# A nanobody against ribonuclease VapC

The target is ribonuclease VapC from an Actinomycetes bacterium: MIIYCDSSVLLKRVLDEAGAAEFRSQFQGFIDGGTALATSALGELEVSRVCRRHFGDEGLEDARAALEDIAIMAVSDAILRNAADIPHRHLRSADAIHVASAFTLRADLVLTEDRQMRTACEELGLPVG

The starting nanobody, numbered sequentially rather than by an antibody scheme: EVQLQASGGGLVQAGGSLRLSCAASGRPNKISTIAWFRQAPGKEREFVTAIIWLNGYTSYTDSVKGRFTISRDNAKNTVYLEMNSLKPEDTAVYYCATGGYMDYTRESDEDLYDYWGQGTQVTVSS

Predicted complex (target, then binder):
Amino acid sequence: MIIYCDSSVLLKRVLDEAGAAEFRSQFQGFIDGGTALATSALGELEVSRVCRRHFGDEGLEDARAALEDIAIMAVSDAILRNAADIPHRHLRSADAIHVASAFTLRADLVLTEDRQMRTACEELGLPVG
Amino acid sequence: EVQLQASGGGLVQAGGSLRLSCAASGRPNKISTIAWFRQAPGKEREFVTAIIWLNGYTSYTDSVKGRFTISRDNAKNTVYLEMNSLKPEDTAVYYCATGGYMDYTRESDEDLYDYWGQGTQVTVSS
Repeated sequence: MIIYCDSSVLLKRVLDEAGAAEFRSQFQGFIDGGTALATSALGELEVSRVCRRHFGDEGLEDARAALEDIAIMAVSDAILRNAADIPHRHLRSADAIHVASAFTLRADLVLTEDRQMRTACEELGLPVG
Repeated sequence: EVQLQASGGGLVQAGGSLRLSCAASGRPNKISTIAWFRQAPGKEREFVTAIIWLNGYTSYTDSVKGRFTISRDNAKNTVYLEMNSLKPEDTAVYYCATGGYMDYTRESDEDLYDYWGQGTQVTVSS
């Protein structure tokens, strides 16, 4: 089982946001079960930028923690072309890269709270959690 | 950070077999691809095989398909290379490498890999 996580989901590992405690319990269940977890290099960038904004220079350690045990896909030329071709009208470029990455990985589940990303995943046959 | 230790090389007769090991110490932030490269005397280093840790997907250079098998042991953070039907042309220093992003289109690209082990010598005599 392969789960693709966007950056907002990964950030719940290190930020005190609504639903973080419930998410961390669920996420630990995936890790304990040996579930393959992934994001993209864009997701790594987004986590790193948010952590730096929130925690300053020490935020690199928090970003590392948020990404612990996460496989990271390159944002290749093929990913960018596939992202551009997603037919969903209102999907922004960053979200399109996440969707294209999850599709290319053949993720069994996509974890995201973004409504447009969830709709795009469903249209592509990618289950959303 | 990650340190890699390649071992298991040696001298073997043509047609023989060897098993190389690549043990990782430390815990990478990224779960990625593990690869074997080799460098024969006077030649450029070349890709041999890789395995994607996430899903176990493997790839092989054409000259080793059917003779070499890459595998992993998650419990030991170790990757193995089973080399069978060895030929004198397989004589080289073998390096394991890991790191970076997963990129299914560039597994043979040395620039994909952030961490490299010390090589282990494999010598195949006629």

All structures here are predicted, and the binding outcomes are computed from them rather than measured.

## CDR1 and CDR2

The first mutant combines N29D and I31L in CDR1. Binder N29 only grazes target L67, E68 and I70, and I31 has no stable contact. With both applied, predicted binding weakens sharply, and no reliable pose emerges. An aspartate near target E68 could be repelled, but the mutations can't be judged separately.

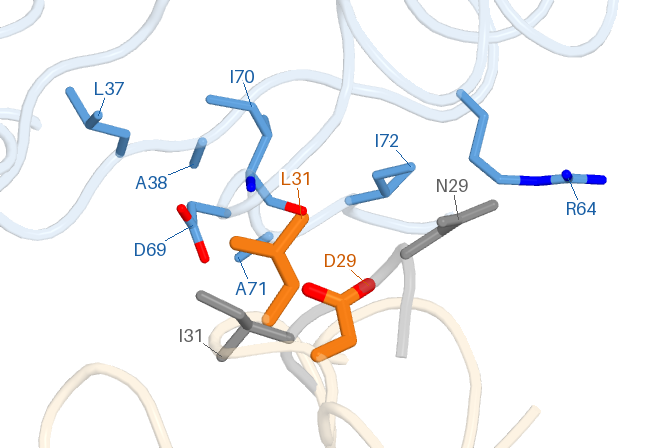
N29D and I31L overlaid on the earlier pose near target D69 and I70, with old side chains gray, new ones orange and target residues blue. Each close-up shows one of several predicted models, with close polar atoms joined by dashes; the description keeps to bonds found in a majority of the models.

Next come I31F and L54F. Binder I31 has no regular partner, while L54 in CDR2 rests against target A36 and L105. This mutant is predicted to fall far below the running best, still the starting design. Its placement is uncertain; either ring might be too bulky.

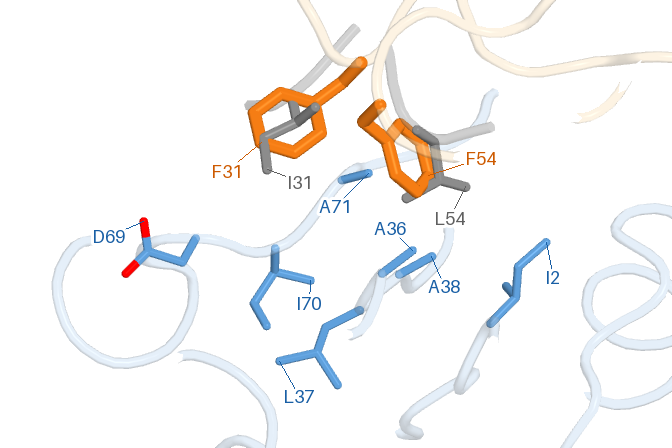
L54F and I31F with target I2, A36, A38 and I70.

## CDR3 and its neighbors along the target strand

Y101L and D103E both alter CDR3. Binder Y101 lies against target A41, E44, I72 and A74 and hydrogen-bonds to E44; D103 touches A74. Once these go in, the nanobody is expected to bind far more loosely, with no dependable pose. Leucine lacks the tyrosine's ring and hydroxyl, though the longer acid at 103 could also be responsible.

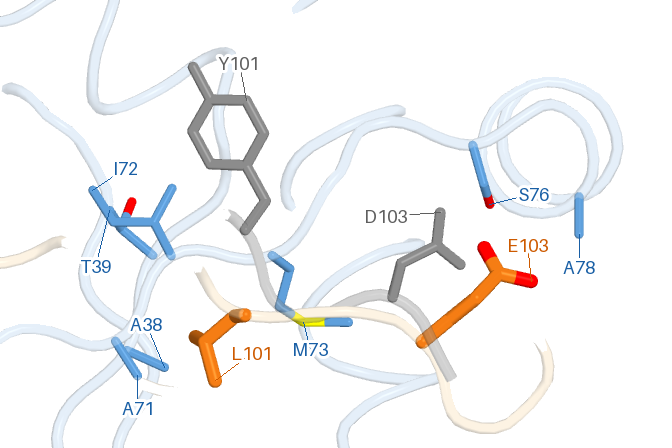
Y101L and D103E overlaid on the earlier pose near target I72, M73 and S76.

M102F changes a methionine that contacts target A71, I72 and M73 while its backbone hydrogen-bonds to those of I72 and A74. Predicted affinity improves, making this the running best. Phenylalanine keeps all those contacts and adds target L105, so the rigid ring probably fills this hydrophobic patch better. Elsewhere, binder R27 comes near the similarly charged target R64.

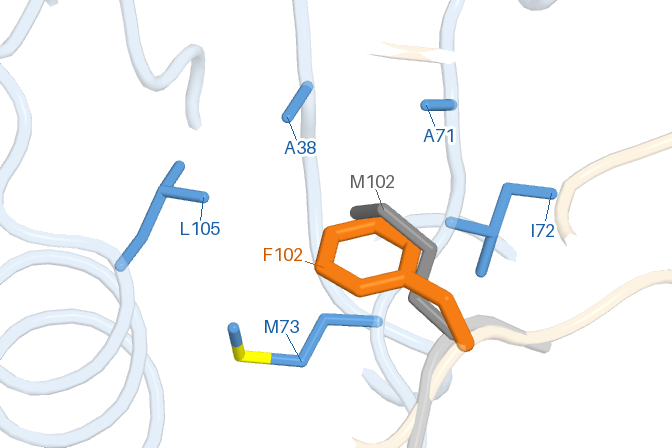
M102F among target A38, A71, I72, M73 and L105.

S32D replaces a CDR1 serine that brushes target A71 and I72. With this change, binding should weaken drastically. The model offers no trustworthy pose, but a charge beside those nonpolar residues would plausibly lose water without gaining a partner.

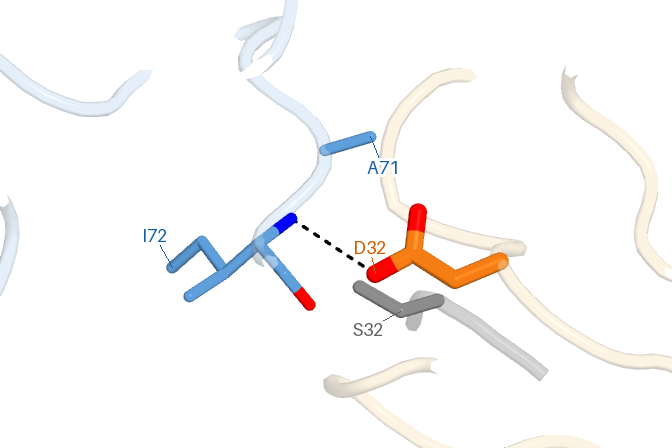
S32D beside target A71 and I72.

Y101F with D103R removes the hydroxyl from the tyrosine bonded to target E44 and reverses the charge beside target A74. In the prediction, the pair badly underperforms the running best. With no clear pose, either change could be the cause.

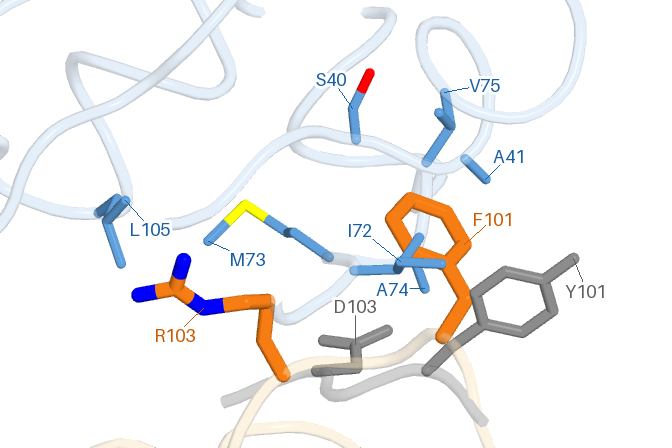
Y101F and D103R overlaid on the earlier pose near target A41, I72 and A74.

N55E and Y101L alter a CDR2 asparagine that skims target I2 and the tyrosine spanning target A41, E44, I72 and A74. The resulting nanobody is expected to hold on much more loosely, and it finds no settled position. Both Y101L mutants fare poorly, which casts suspicion on leucine without isolating it.

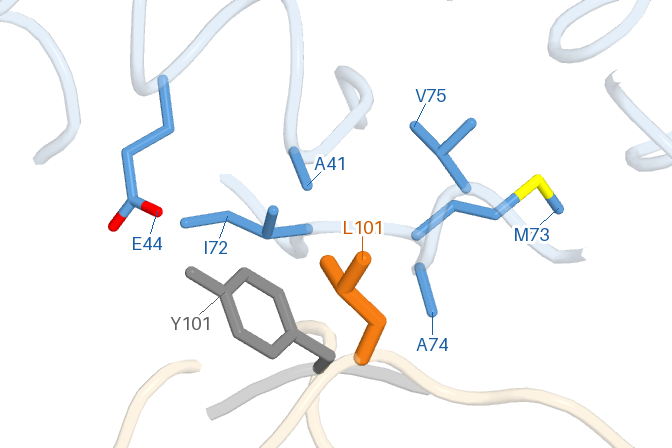
Y101L overlaid on the earlier pose near target A41, E44, I72 and A74.

D103L alone swaps the aspartate touching target A74 for a similarly sized hydrophobic residue. Predicted affinity drops steeply, and the pose becomes unreliable. One modest contact doesn't explain that; perhaps the carboxylate helps shape CDR3.

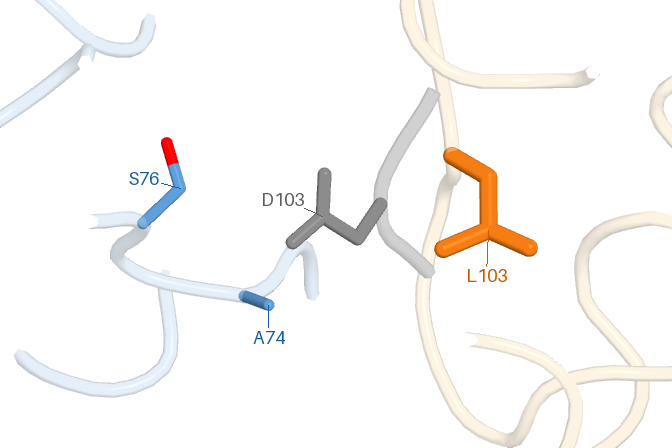
D103L beside target A74 and S76.

## Around target E44 and R64

G100R adds a side chain where CDR3 only just reaches target I72. With it, binding should strengthen, and the mutant becomes the running best. The arginine forms a salt bridge with target E44, the likely source of the gain. Binder K30, which paired with E44 in the starting design, now sits near the positive target R64.

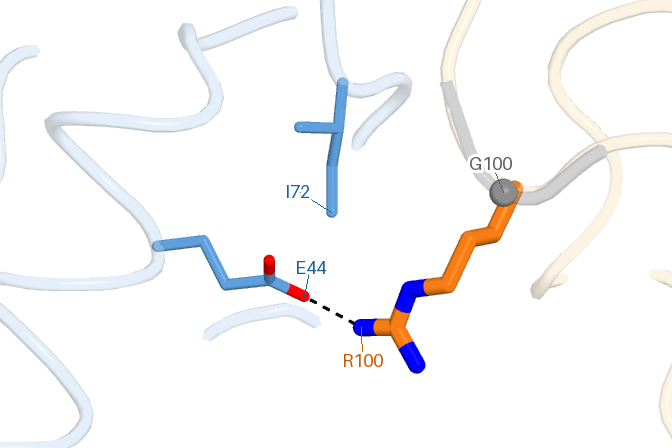
G100R with target E44 and I72.

K30G removes that lysine from beside target R64. The mutant is predicted to roughly match the running best and isn't kept. Glycine makes no lasting contact, and the like-charge pairing apparently costs little, or removing it brings an offsetting penalty.

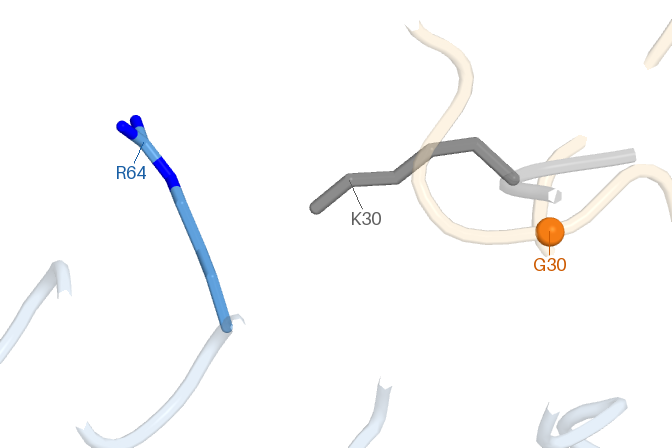
K30G near target R64.

K30G returns, again taking the lysine away from target R64, now with D111S at a CDR3 position that has no stable target contact. The pair is expected to bind more tightly, and both mutations join the running best. Neither new residue holds on to the target. Since K30G alone is about neutral, D111S seems to matter, by itself or in combination, though the contacts don't show how.

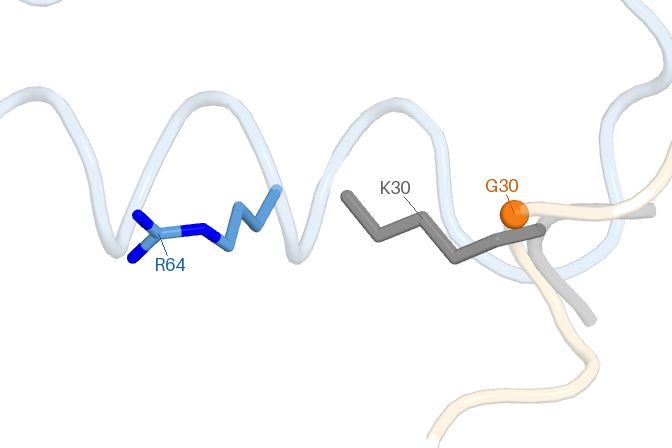
The K30G mutation and target R64.

## The center and flank of CDR3

Y101F and D103S change the tyrosine bonded to target E44 and the aspartate against target A74. Modelled affinity falls a long way. F101 still touches target A41, I72 and A74 but loses E44 entirely, and S103 hardly reaches A74. Binder L54 also slips off target A38 and L105. The missing hydroxyl may contribute, but changing D103 alone can cause a drop this large.

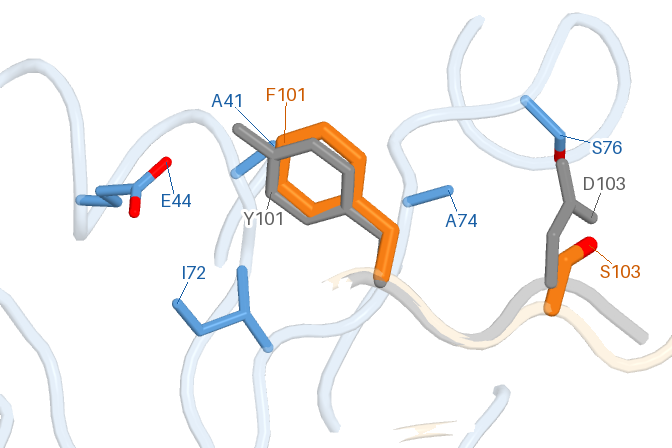
Y101F and D103S with target A41, E44, I72, A74 and S76.

F102N puts a small polar residue in place of the ring covering target A71, I72, M73 and L105. Binding should weaken greatly. The backbone hydrogen bonds to target I72 and A74 survive, but the side-chain packing disappears, suggesting that backbone pairing needs hydrophobic support here.

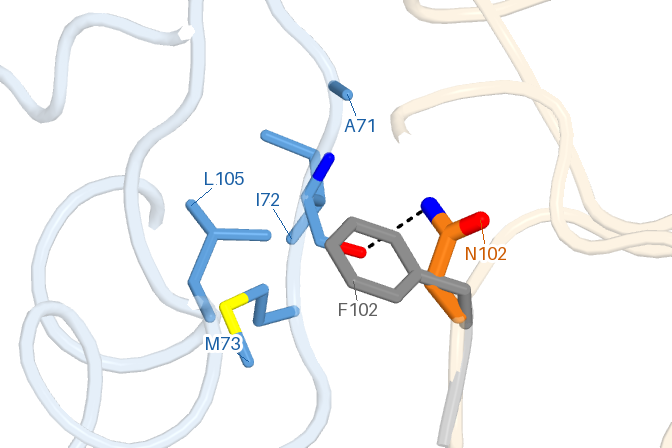
F102N facing target A71, I72, M73 and L105.

D103A trims the aspartate beside target A74 to a methyl group. The prediction puts it far behind the running best. Alanine barely reaches A74. Since the larger leucine also fares badly, lost bulk is unlikely to be the whole story; something specific to aspartate seems important.

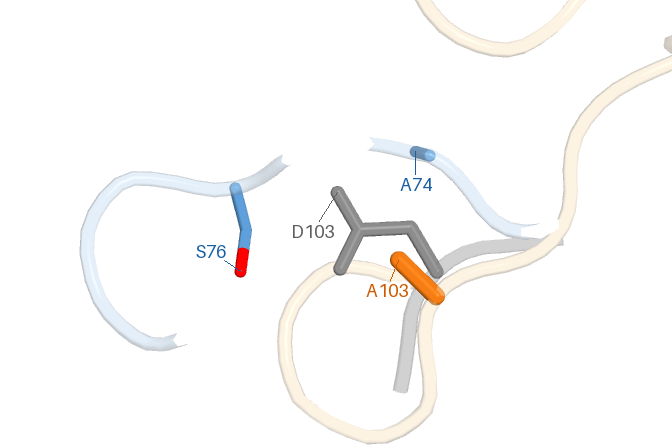
D103A beside target A74 and S76.

N29R and F102V change an asparagine now grazing target E68 and D69, and the ring on the patch around target M73. This nanobody is expected to bind more loosely. R29 lies along target R64 and hydrogen-bonds to its backbone, but brings two positive charges together. V102 keeps the backbone bonds yet packs only against M73, and binder Y101 stops packing against target E44. Lost hydrophobic coverage is a plausible cause, though not an isolated one.

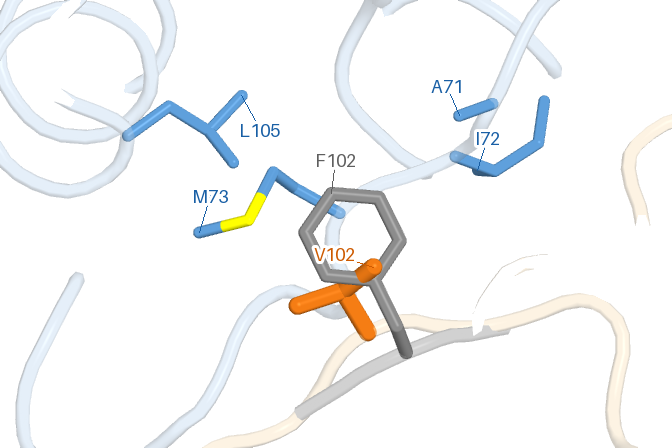
F102V with target A71, I72, M73 and L105.

E107L and L112F alter two CDR3 residues with no consistent target contact. Predicted affinity rises, and both go into the running best. The new side chains don't engage the target either, so contacts can't explain the gain. An effect on loop shape is possible, from either mutation or both.

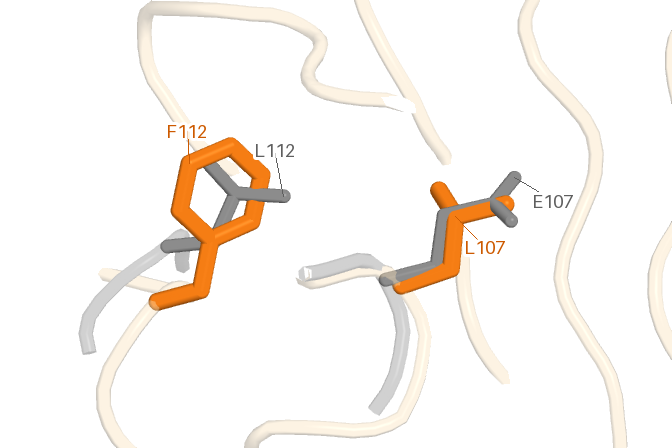
L112F and E107L, with no target residue close enough to draw.

F102V and D103I replace the ring on target A71, I72, M73 and L105 and the aspartate on target A74. Together they should weaken binding severely. Valine retains the backbone bonds and touches I72 and M73, but misses A71 and L105. Isoleucine scarcely meets A74, and binder Y101 again loses its packing against target E44. Both changes probably hurt, given the earlier results at these positions.

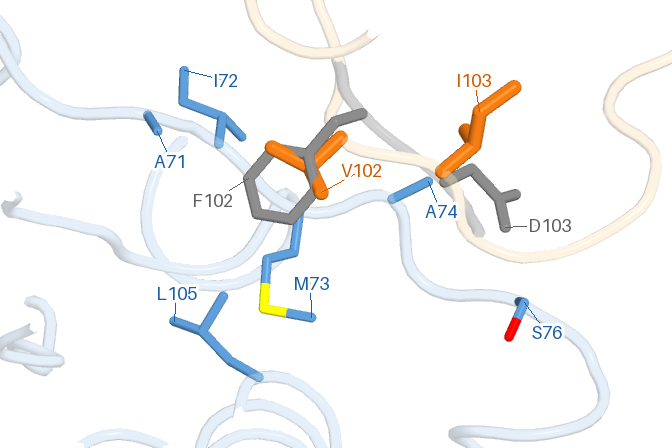
F102V and D103I with target A71, I72, M73, A74, S76 and L105.

## The whole interface

The best design carries K30G, G100R, M102F, E107L, D111S and L112F. It has a confidently modelled interface and is predicted to bind far better than the start.

Its sequence is: EVQLQASGGGLVQAGGSLRLSCAASGRPNGISTIAWFRQAPGKEREFVTAIIWLNGYTSYTDSVKGRFTISRDNAKNTVYLEMNSLKPEDTAVYYCATGRYFDYTRLSDESFYDYWGQGTQVTVSS

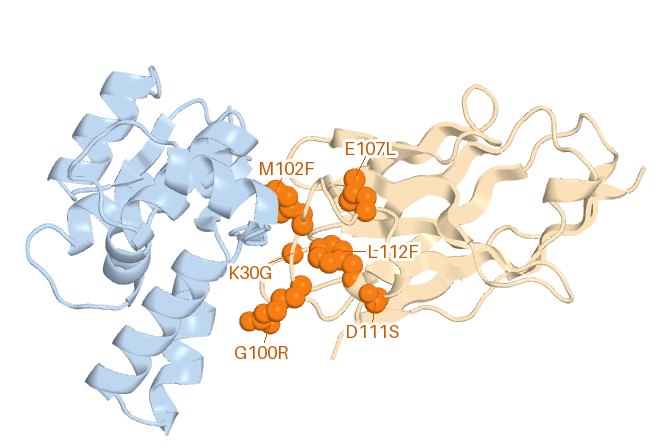
The final complex, with the target pale blue, the binder pale orange and the mutated side chains as orange spheres.

The predictions favor a CDR3 that pairs its backbone with target I72 and A74 and covers the nearby hydrophobic surface. At binder position 102, phenylalanine does this best of the residues tried, reaching target A71, I72, M73 and L105. Binder L54 adds packing on target A36, A71 and L105, and Y104 on target M73 and T104.

Target E44 appears to want two partners: a salt bridge from binder R100 and a hydrogen bond from Y101, although Y101 is never mutated alone. Aspartate is favored at binder position 103, where every mutant carrying a replacement is predicted to do far worse. Changes at binder positions 107, 111 and 112 accompany gains without touching the target, so they give no clear side-chain rule.

The predictions argue against small or polar residues at binder position 102, an aspartate at 32, and replacing D103 or, less certainly, Y101.